# Fitting a minibinder to a Lon N-terminal domain protein

Our starting design was a 67-residue minibinder that sat with its second strand paired to a strand of the target and its second helix resting alongside. The target was a Lon N-terminal domain-containing protein from Acidimicrobiia.

Target sequence: MTEHSKPFRKETPMFPLGSVLFPGATLPLNIFEGRYRSLAQRCVRDAEPFGVVLIEKGHEVGGGDIRSSVGCLARILEHRAFPDGRWALLVRGESRILVDEWLDDDPYPKAVITDFPDDAGELSMDRCMEVLKRLTTLTVDAKSAGYEVPIIDAEALAVGVDAEELGYRIAHLTPSGSFDRQRILTRRNCAERLNCIEELVVGLEEVLEATRGNL

Starting design: MFVLVIYDKEAGVIFSSLFFSLLDKYEIVYILKKKTEKKFLKAFEKIAKDIAKGGKLKKKYIEVEED

The predicted pose of the binder on its target:
Amino acid sequence: MTEHSKPFRKETPMFPLGSVLFPGATLPLNIFEGRYRSLAQRCVRDAEPFGVVLIEKGHEVGGGDIRSSVGCLARILEHRAFPDGRWALLVRGESRILVDEWLDDDPYPKAVITDFPDDAGELSMDRCMEVLKRLTTLTVDAKSAGYEVPIIDAEALAVGVDAEELGYRIAHLTPSGSFDRQRILTRRNCAERLNCIEELVVGLEEVLEATRGNL
Amino acid sequence: MFVLVIYDKEAGVIFSSLFFSLLDKYEIVYILKKKTEKKFLKAFEKIAKDIAKGGKLKKKYIEVEED
């Protein structure tokens, strides 16, 4: 198929993972065996992305995973095939996708997907910077209290990006479990993602304050 | 900065993450990732090679110096 501008794809290779991929984030993968080697071979051969969706752990029964319906396309930036059959991939999250229909595995998971762009919500660099400042303050306070958290350079993070991209960068750096990250990914626009992130940060602030009170 | 290296045995893949709730089916190997992408990728590949040889990974911390 030579068309690559269509709004949906009838048969996209899918890679269910125990982690959420945000647009703009990079992800190194090393694939050792089985059906996902075939996925790598196809995507490299055809120069096409694959979809990443979160595996929801609460309902794994038998041979089937419970999978989220909102995910992210992963585009291969670099790849290597090794003589032992392994694949090394470096991918970047490209854009959000919605899974319309899961197809039979052959041999890897496949789905009919559509693009899942933001709706017409407000984009505000000021709002991004407000949430980022709050997150940065939280991480400084958490580190002072002895927690292992990343150091955030807020100025560096914001250089050369628009509000939507910065919102995803903030999401990526927010301490959160997989289900919370899936909630952020699933929000319909940047403003709602920032609201969701801020709620998480407020909750973490409350936990940190309660811990200090008990120490 | 700490970067988690996570092994999904069922999928036969390792991947990395900044944050991750501990999941019982995963083995986690920590790698500090900053400014030395080459050293990180070398360490990541070494872990992958050990797994491919059928080695049993214990929790192993690999710190990559920032220079």
């Amino acid at each position: 198929m030579t068309e690559h501008s269509k709004p949906f794809r009838k048969e996209t290779p899918m890679f269910p993972l125990g982690s959420v991929l945000f647009p703009g984030a990079t992800l190194p993968l090393n694939i050792f065996e089985g059906r996902y080697r075939s996925l790598a071979q196809r995507c490299v051969r055809d120069a096409e992305p694959f979809g990443v969706v979160l595996i929801e752990k609460g309902h794994e029964v038998g041979g089937g995973d419970i999978r989220s319906s909102v995910g992210c396309l992963a585009r291969i930036l670099e790849h290597r095939a090794f003589p032992d059959g392994r694949w090394a991939l470096l991918v970047r999250g490209e854009s959000r996708i919605l899974v319309d229909e899961w197809l039979d595995d052959d041999p890897y998971p496949k789905a009919v997907i559509t693009d899942f762009p933001d709706d017409a919500g407000e984009l505000s660099m000021d709002r991004c910077m407000e949430v980022l400042k709050r997150l940065t303050t939280l991480t400084v306070d958490a580190k002072s209290a002895g927690y292992e958290v990343p150091i955030i350079d807020a100025e560096a993070l914001a250089v050369g990006v628009d509000a939507e991209e910065l919102g995803y960068r903030i999401a990526h750096l927010t301490p959160s479990g997989s289900f919370d990250r899936q909630r952020i990914l699933t929000r319909r626009n940047c403003a709602e993602r920032l609201n969701c992130i801020e709620e998480l940060v407020v909750g973490l602030e409350e936990v940190l304050e309660a811990t200090r009170g008990n120490l | 900065m700490f970067v988690l290296v996570i092994y999904d045995k069922e999928a036969g893949v390792i991947f990395s993450s900044l944050f991750f709730s501990l999941l019982d089916k995963y083995e986690i190997v920590y790698i500090l990732k900053k400014k030395t992408e080459k050293k990180f990728l070398k360490a990541f590949e070494k872990i992958a090679k050990d797994i491919a040889k059928g080695g049993k990974l214990k929790k192993k911390y690999i710190e990559v110096e920032e220079d």

The binder's Gly12 and Ile14 made backbone hydrogen bonds with the target's Phe32 and Asn30, while its Phe40 and Phe44 covered the target's Pro28. Every effect we will discuss rests on a model's rating of a predicted interface; neither structures nor outcomes were measured. Each step was compared with the best design so far, the reference.

## Step 1: V13L

The binder was changed by V13L, and what followed was weaker predicted binding. Val13, on the pairing strand, had nestled among the target's Phe15, Leu29 and Ile31. With leucine, the model could not place the binder reliably. Leucine is also hydrophobic but reaches farther, so it may have crowded the paired strands. The start remained the reference.

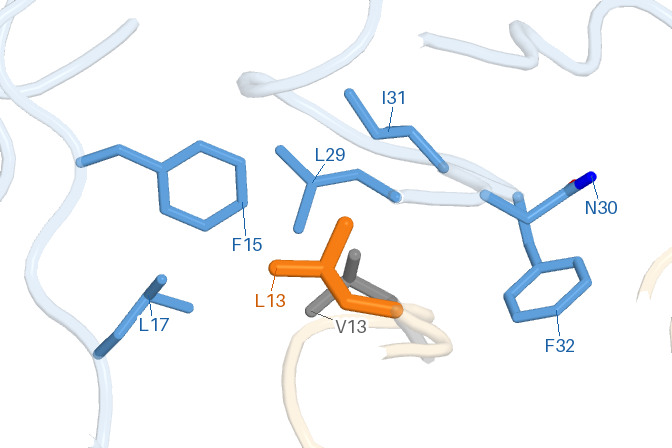
V13L overlaid on the reference pose, with the old side chain gray, the new one orange, and target residues including Phe15, Leu29 and Ile31 blue. Here and below, any dashes link polar atoms that lie close in one sampled model; only those that persist from model to model count as bonds in the text.

## Step 2: A52K

Per the model, A52K probably impaired recognition of the target, and it was dropped. Ala52, in the binder's second helix, had rested against the target's Arg86, whereas the variant had no dependable pose. A long, positive lysine beside that arginine could have been repelled.

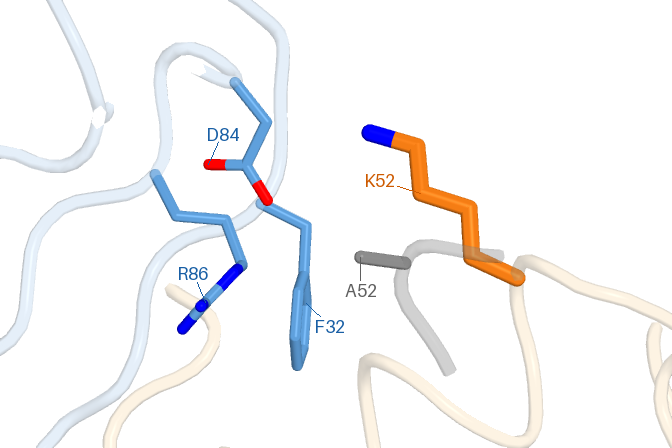
A52K overlaid on the reference pose, with target Phe32, Asp84 and Arg86.

## Step 3: A11D

When A11D was applied, predicted binding went down. Ala11, in the loop before the pairing strand, had touched the target's Tyr36, and with aspartate the binder's placement became uncertain. A carboxylate is costly to shield from water, which may make it a poor neighbor for that ring. Alanine stayed.

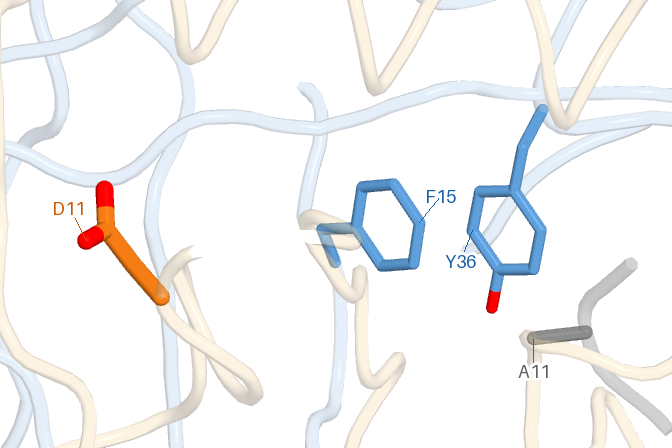
A11D overlaid on the reference pose, with target Phe15 and Tyr36.

## Step 4: K25S and A48F

With K25S and A48F introduced, computed affinity fell, and neither was kept. Lys25, in the binder's first helix, had formed a salt bridge with the target's Glu60; Ala48, in the second, had lain against the target's Asn30 and Phe32. No trustworthy pose emerged. The missing charge, the added bulk or both could have been responsible.

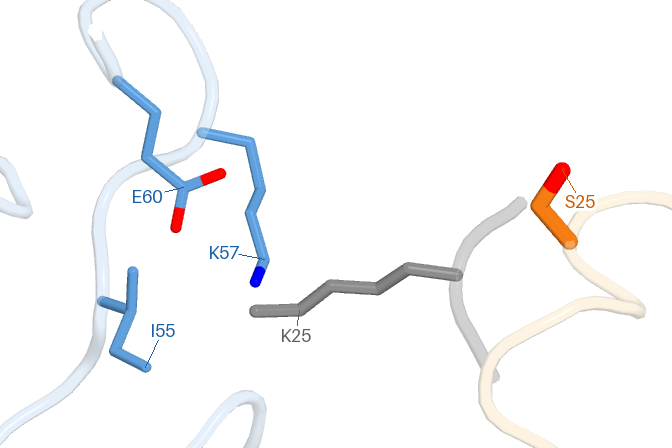
K25S overlaid on the reference pose, with target Ile55, Lys57 and Glu60.

## Step 5: F2E and K49E

With the reference as the baseline, F2E and K49E raised predicted affinity, and both were carried forward. On the binder's first strand, Glu2 lay against the target's Glu148 as Phe2 had, now bringing like charges together. In the second helix, Lys49 had lacked a lasting partner, while Glu49 grazed the target's Arg86, which lost its contact with the binder's Ala52. Attraction to that arginine might have helped, but the contacts explain little, and neither mutation was tested alone.

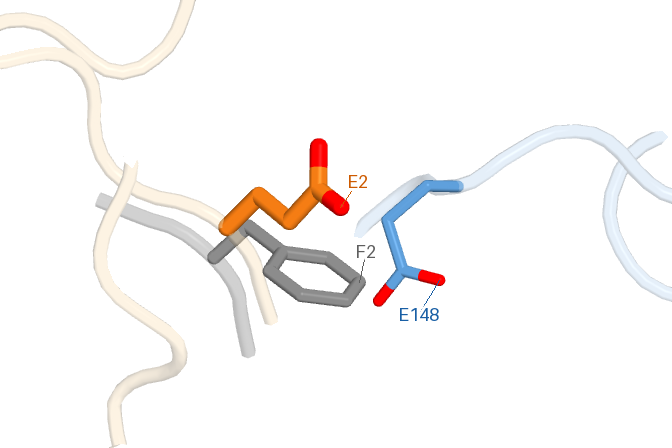
F2E with target Glu148.

## Step 6: E37M

The mutation E37M brought a large impairment in predicted binding and was discarded. Glu37, in the binder's second helix, had only brushed the target's Thr26, yet methionine left the model unsure where the binder belonged. A polar group may suit the threonine hydroxyl better, though so light a contact hardly explains so large a loss.

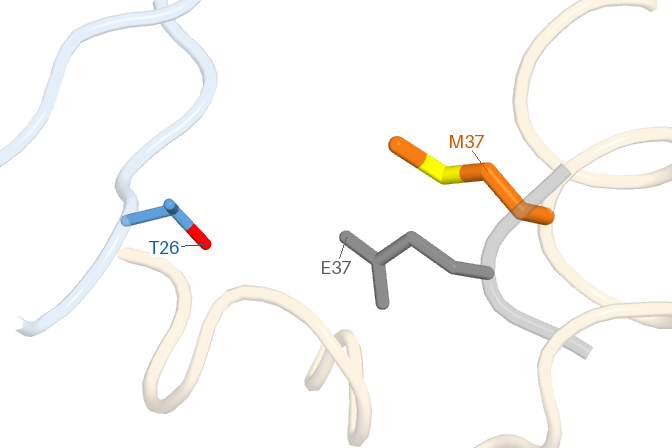
E37M overlaid on the reference pose, with target Thr26.

## Step 7: E2R

According to the model, E2R probably impaired recognition severely. We might have expected arginine to relieve the repulsion between the binder's Glu2 and the target's Glu148, but the variant found no convincing placement. That local charge pairing did not account for the result, and Glu2 stayed.

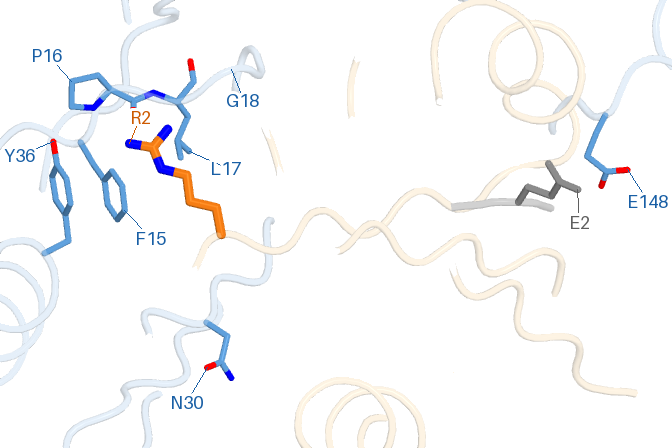
E2R overlaid on the reference pose, with target residues including Phe15, Tyr36 and Glu148.

## Step 8: F20N

Once F20N was applied, modelled binding went up, giving us a new reference. Phe20, in the binder's first helix, had leaned on the target's Gly18. Asn20 instead hydrogen-bonded to that glycine's backbone and to the target's Ser178. A small amide plausibly suited these loops because it could engage polar groups that a phenyl ring merely covered.

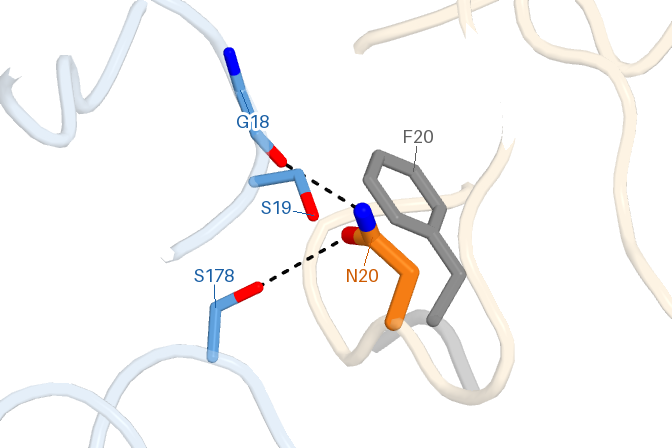
F20N with target Gly18, Ser19 and Ser178.

## Step 9: A48W

With A48W in place, predicted affinity fell steeply, so alanine was retained. The binder's Ala48 had fitted against the target's Asn30 and Phe32; with tryptophan, the complex had no reliable arrangement. There was probably too little room for a large ring, a reading also consistent with the earlier variant containing A48F.

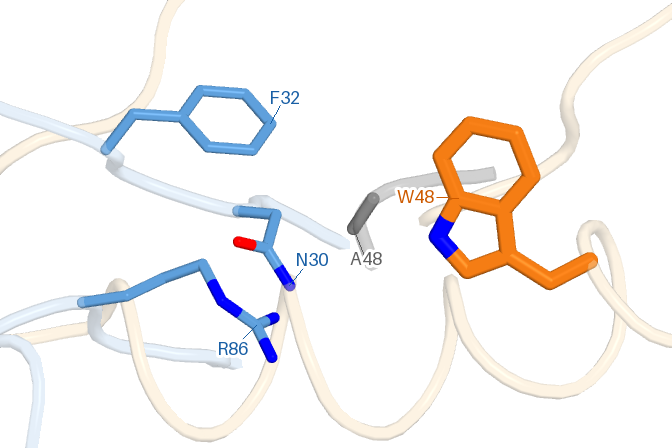
A48W overlaid on the reference pose, with target Asn30, Phe32 and Arg86.

## Step 10: F19D

Relative to the reference, F19D greatly raised predicted affinity and was carried forward. Phe19, in a binder loop, had rested on the target's Thr174 and Pro175. Asp19 met the target's Gly177 instead and hydrogen-bonded to both the backbone and side chain of Ser178. A short carboxylate is well suited to accepting such bonds.

They apparently outweighed the losses elsewhere: the binder's Ser21 gave up its hydrogen bond to that same backbone, and its Val13 and Leu22 parted from the target's Ile31 and Gly18, respectively.

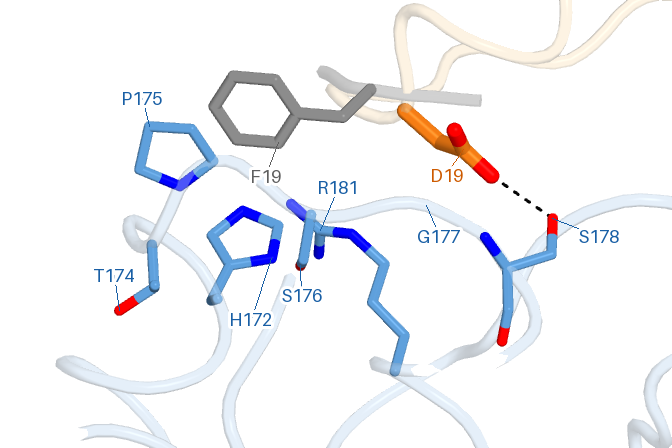
F19D with target residues including Thr174, Pro175, Gly177 and Ser178.

## Step 11: E45K

The binder was changed by E45K, and predicted binding suffered badly. Glu45, in the second helix, had hydrogen-bonded to the target's Asn30 and formed a salt bridge with its Arg86. Lys45 held no consistent contact, plausibly because the arginine repelled it. The binder shifted, and its Lys33, Leu41 and Ala52 lost their respective target partners, Glu148, Leu90 and Phe32. Glutamate was kept.

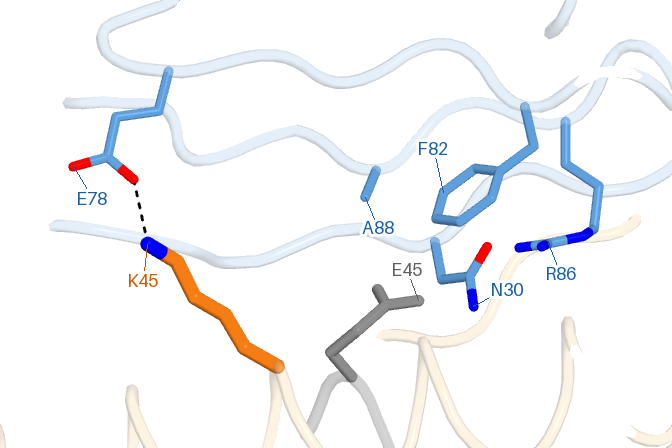
E45K with target residues including Asn30, Phe82 and Arg86.

## Step 12: A52E

In the model's view, A52E probably weakened recognition, and the reference stood. Glu52 preserved alanine's contact with the target's Phe32 but also reached its Asp84, where like charges may have repelled. The binder's Val13 and Ala48 gained contacts, while its Lys33 lost the salt bridge to target Glu148 and its Leu41 left target Leu90. Neither a long positive nor a long negative side chain had matched alanine here.

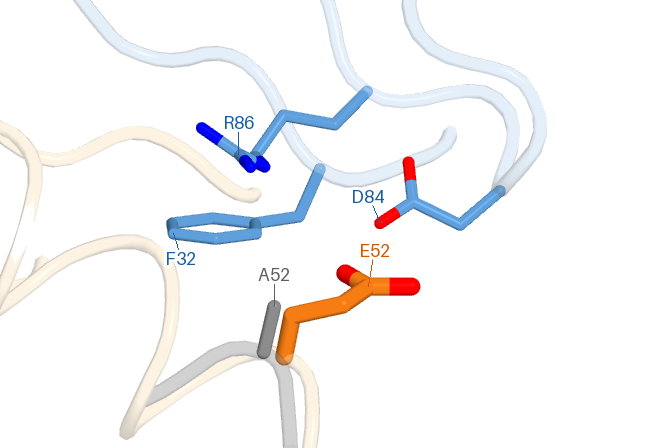
A52E with target Phe32, Asp84 and Arg86.

## Step 13: D19H

When D19H was applied, computed binding went down. His19 settled against the target's Pro175 and Ser176, without aspartate's hydrogen bonds to Ser178. Gains elsewhere, including a bond from the binder's Asn20 to the target's Gly18 backbone, did not compensate. Both rings tried here trailed aspartate, suggesting that its compact hydrogen bonding mattered. Asp19 remained.

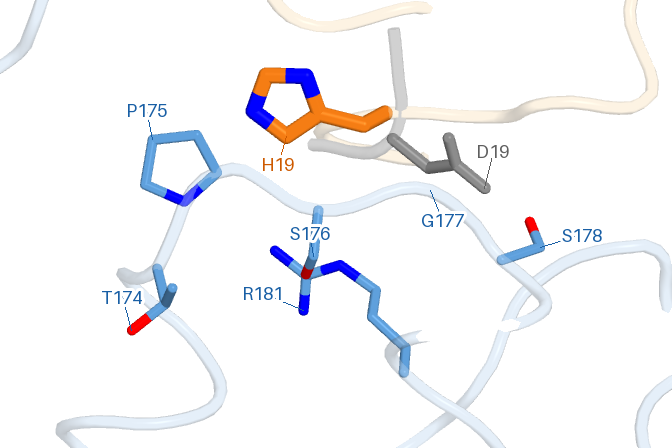
D19H with target residues including Pro175, Ser176, Gly177 and Ser178.

## Step 14: E37R

With E37R introduced, predicted affinity fell, and the mutation was set aside. In this reference, the binder's Glu37 hydrogen-bonded to the target's Thr26. Arginine did so too, but the binder's Leu41 lost contact with the target's Leu90. Its length or reversed charge may have disturbed the neighboring fit.

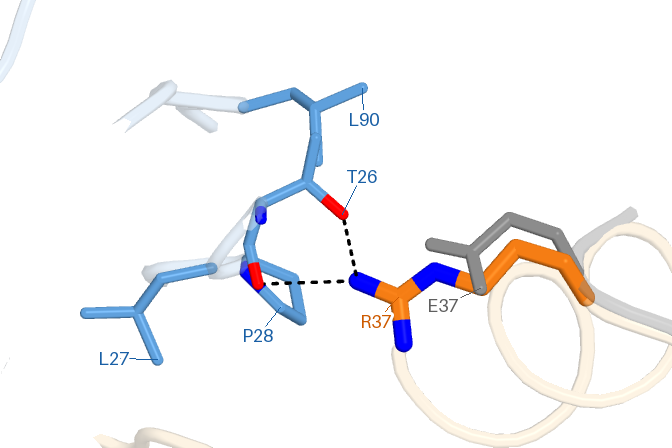
E37R with target Thr26, Leu27, Pro28 and Leu90.

## Step 15: L18M and E49Y

Against the reference, L18M and E49Y lowered predicted affinity, and neither was adopted. In the binder's loop, Leu18 had sat against the target's His172, whereas Met18 only skimmed it and nearby residues. In the second helix, Tyr49 lost glutamate's faint contact with the target's Arg86. Other contacts came and went along the binder's strands. A looser loop fit or the lost charge could have contributed, but we cannot separate them.

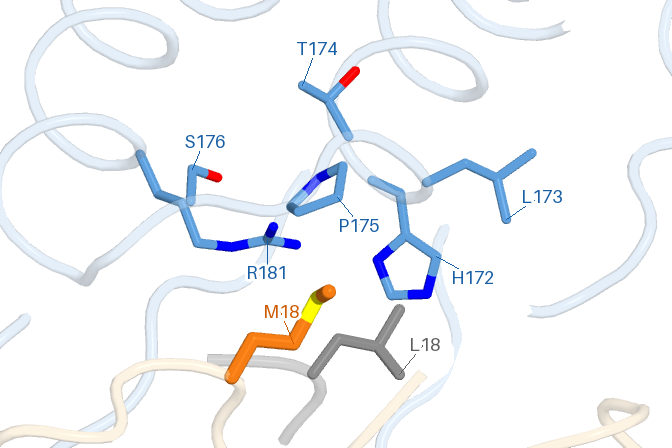
L18M with target residues including His172, Pro175 and Arg181.

## The resulting design

The best design overall carried F2E, F19D, F20N and K49E, and its predicted binding was far better than that of the start.

Final sequence: MEVLVIYDKEAGVIFSSLDNSLLDKYEIVYILKKKTEKKFLKAFEKIAEDIAKGGKLKKKYIEVEED

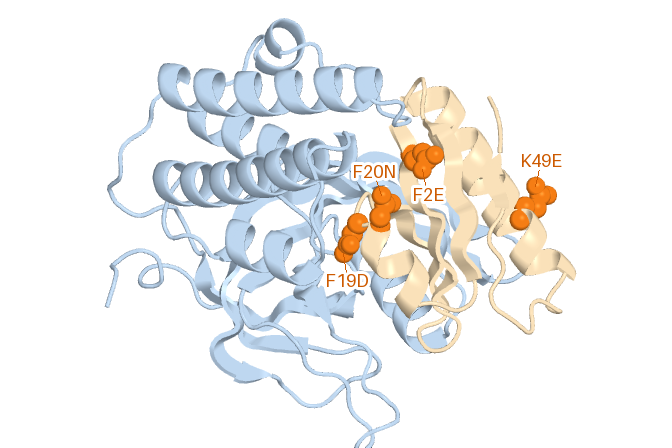
The whole final complex, with the target pale blue, the binder pale orange, and side chains that differ from the start as orange spheres.

So what did this target want from a binder? In the confidently modelled final interface, the binder's Gly12 and Ile14 still paired with the target's backbone. Its Val13, Phe15, Phe40, Leu41 and Phe44 covered a hydrophobic surface including the target's Leu17, Pro28, Leu29 and Leu90. Around this core, the predictions favored compact side chains on the binder: valine over leucine at 13, and alanine over aspartate at 11, large rings at 48 or long charged residues at 52.

They also favored well-placed binder carboxylates: Asp19 facing the target's Ser178, Glu37 facing its Thr26, and Glu45 facing its Asn30 and Arg86. The binder's Asn20 was preferred to phenylalanine, although its hydrogen bonds did not persist in the final model, and its Glu2 and Glu49 were favored as a pair. Above all, the predictions favored keeping Asp19 and avoiding Arg2, Met37, Lys45 and Trp48 in the binder.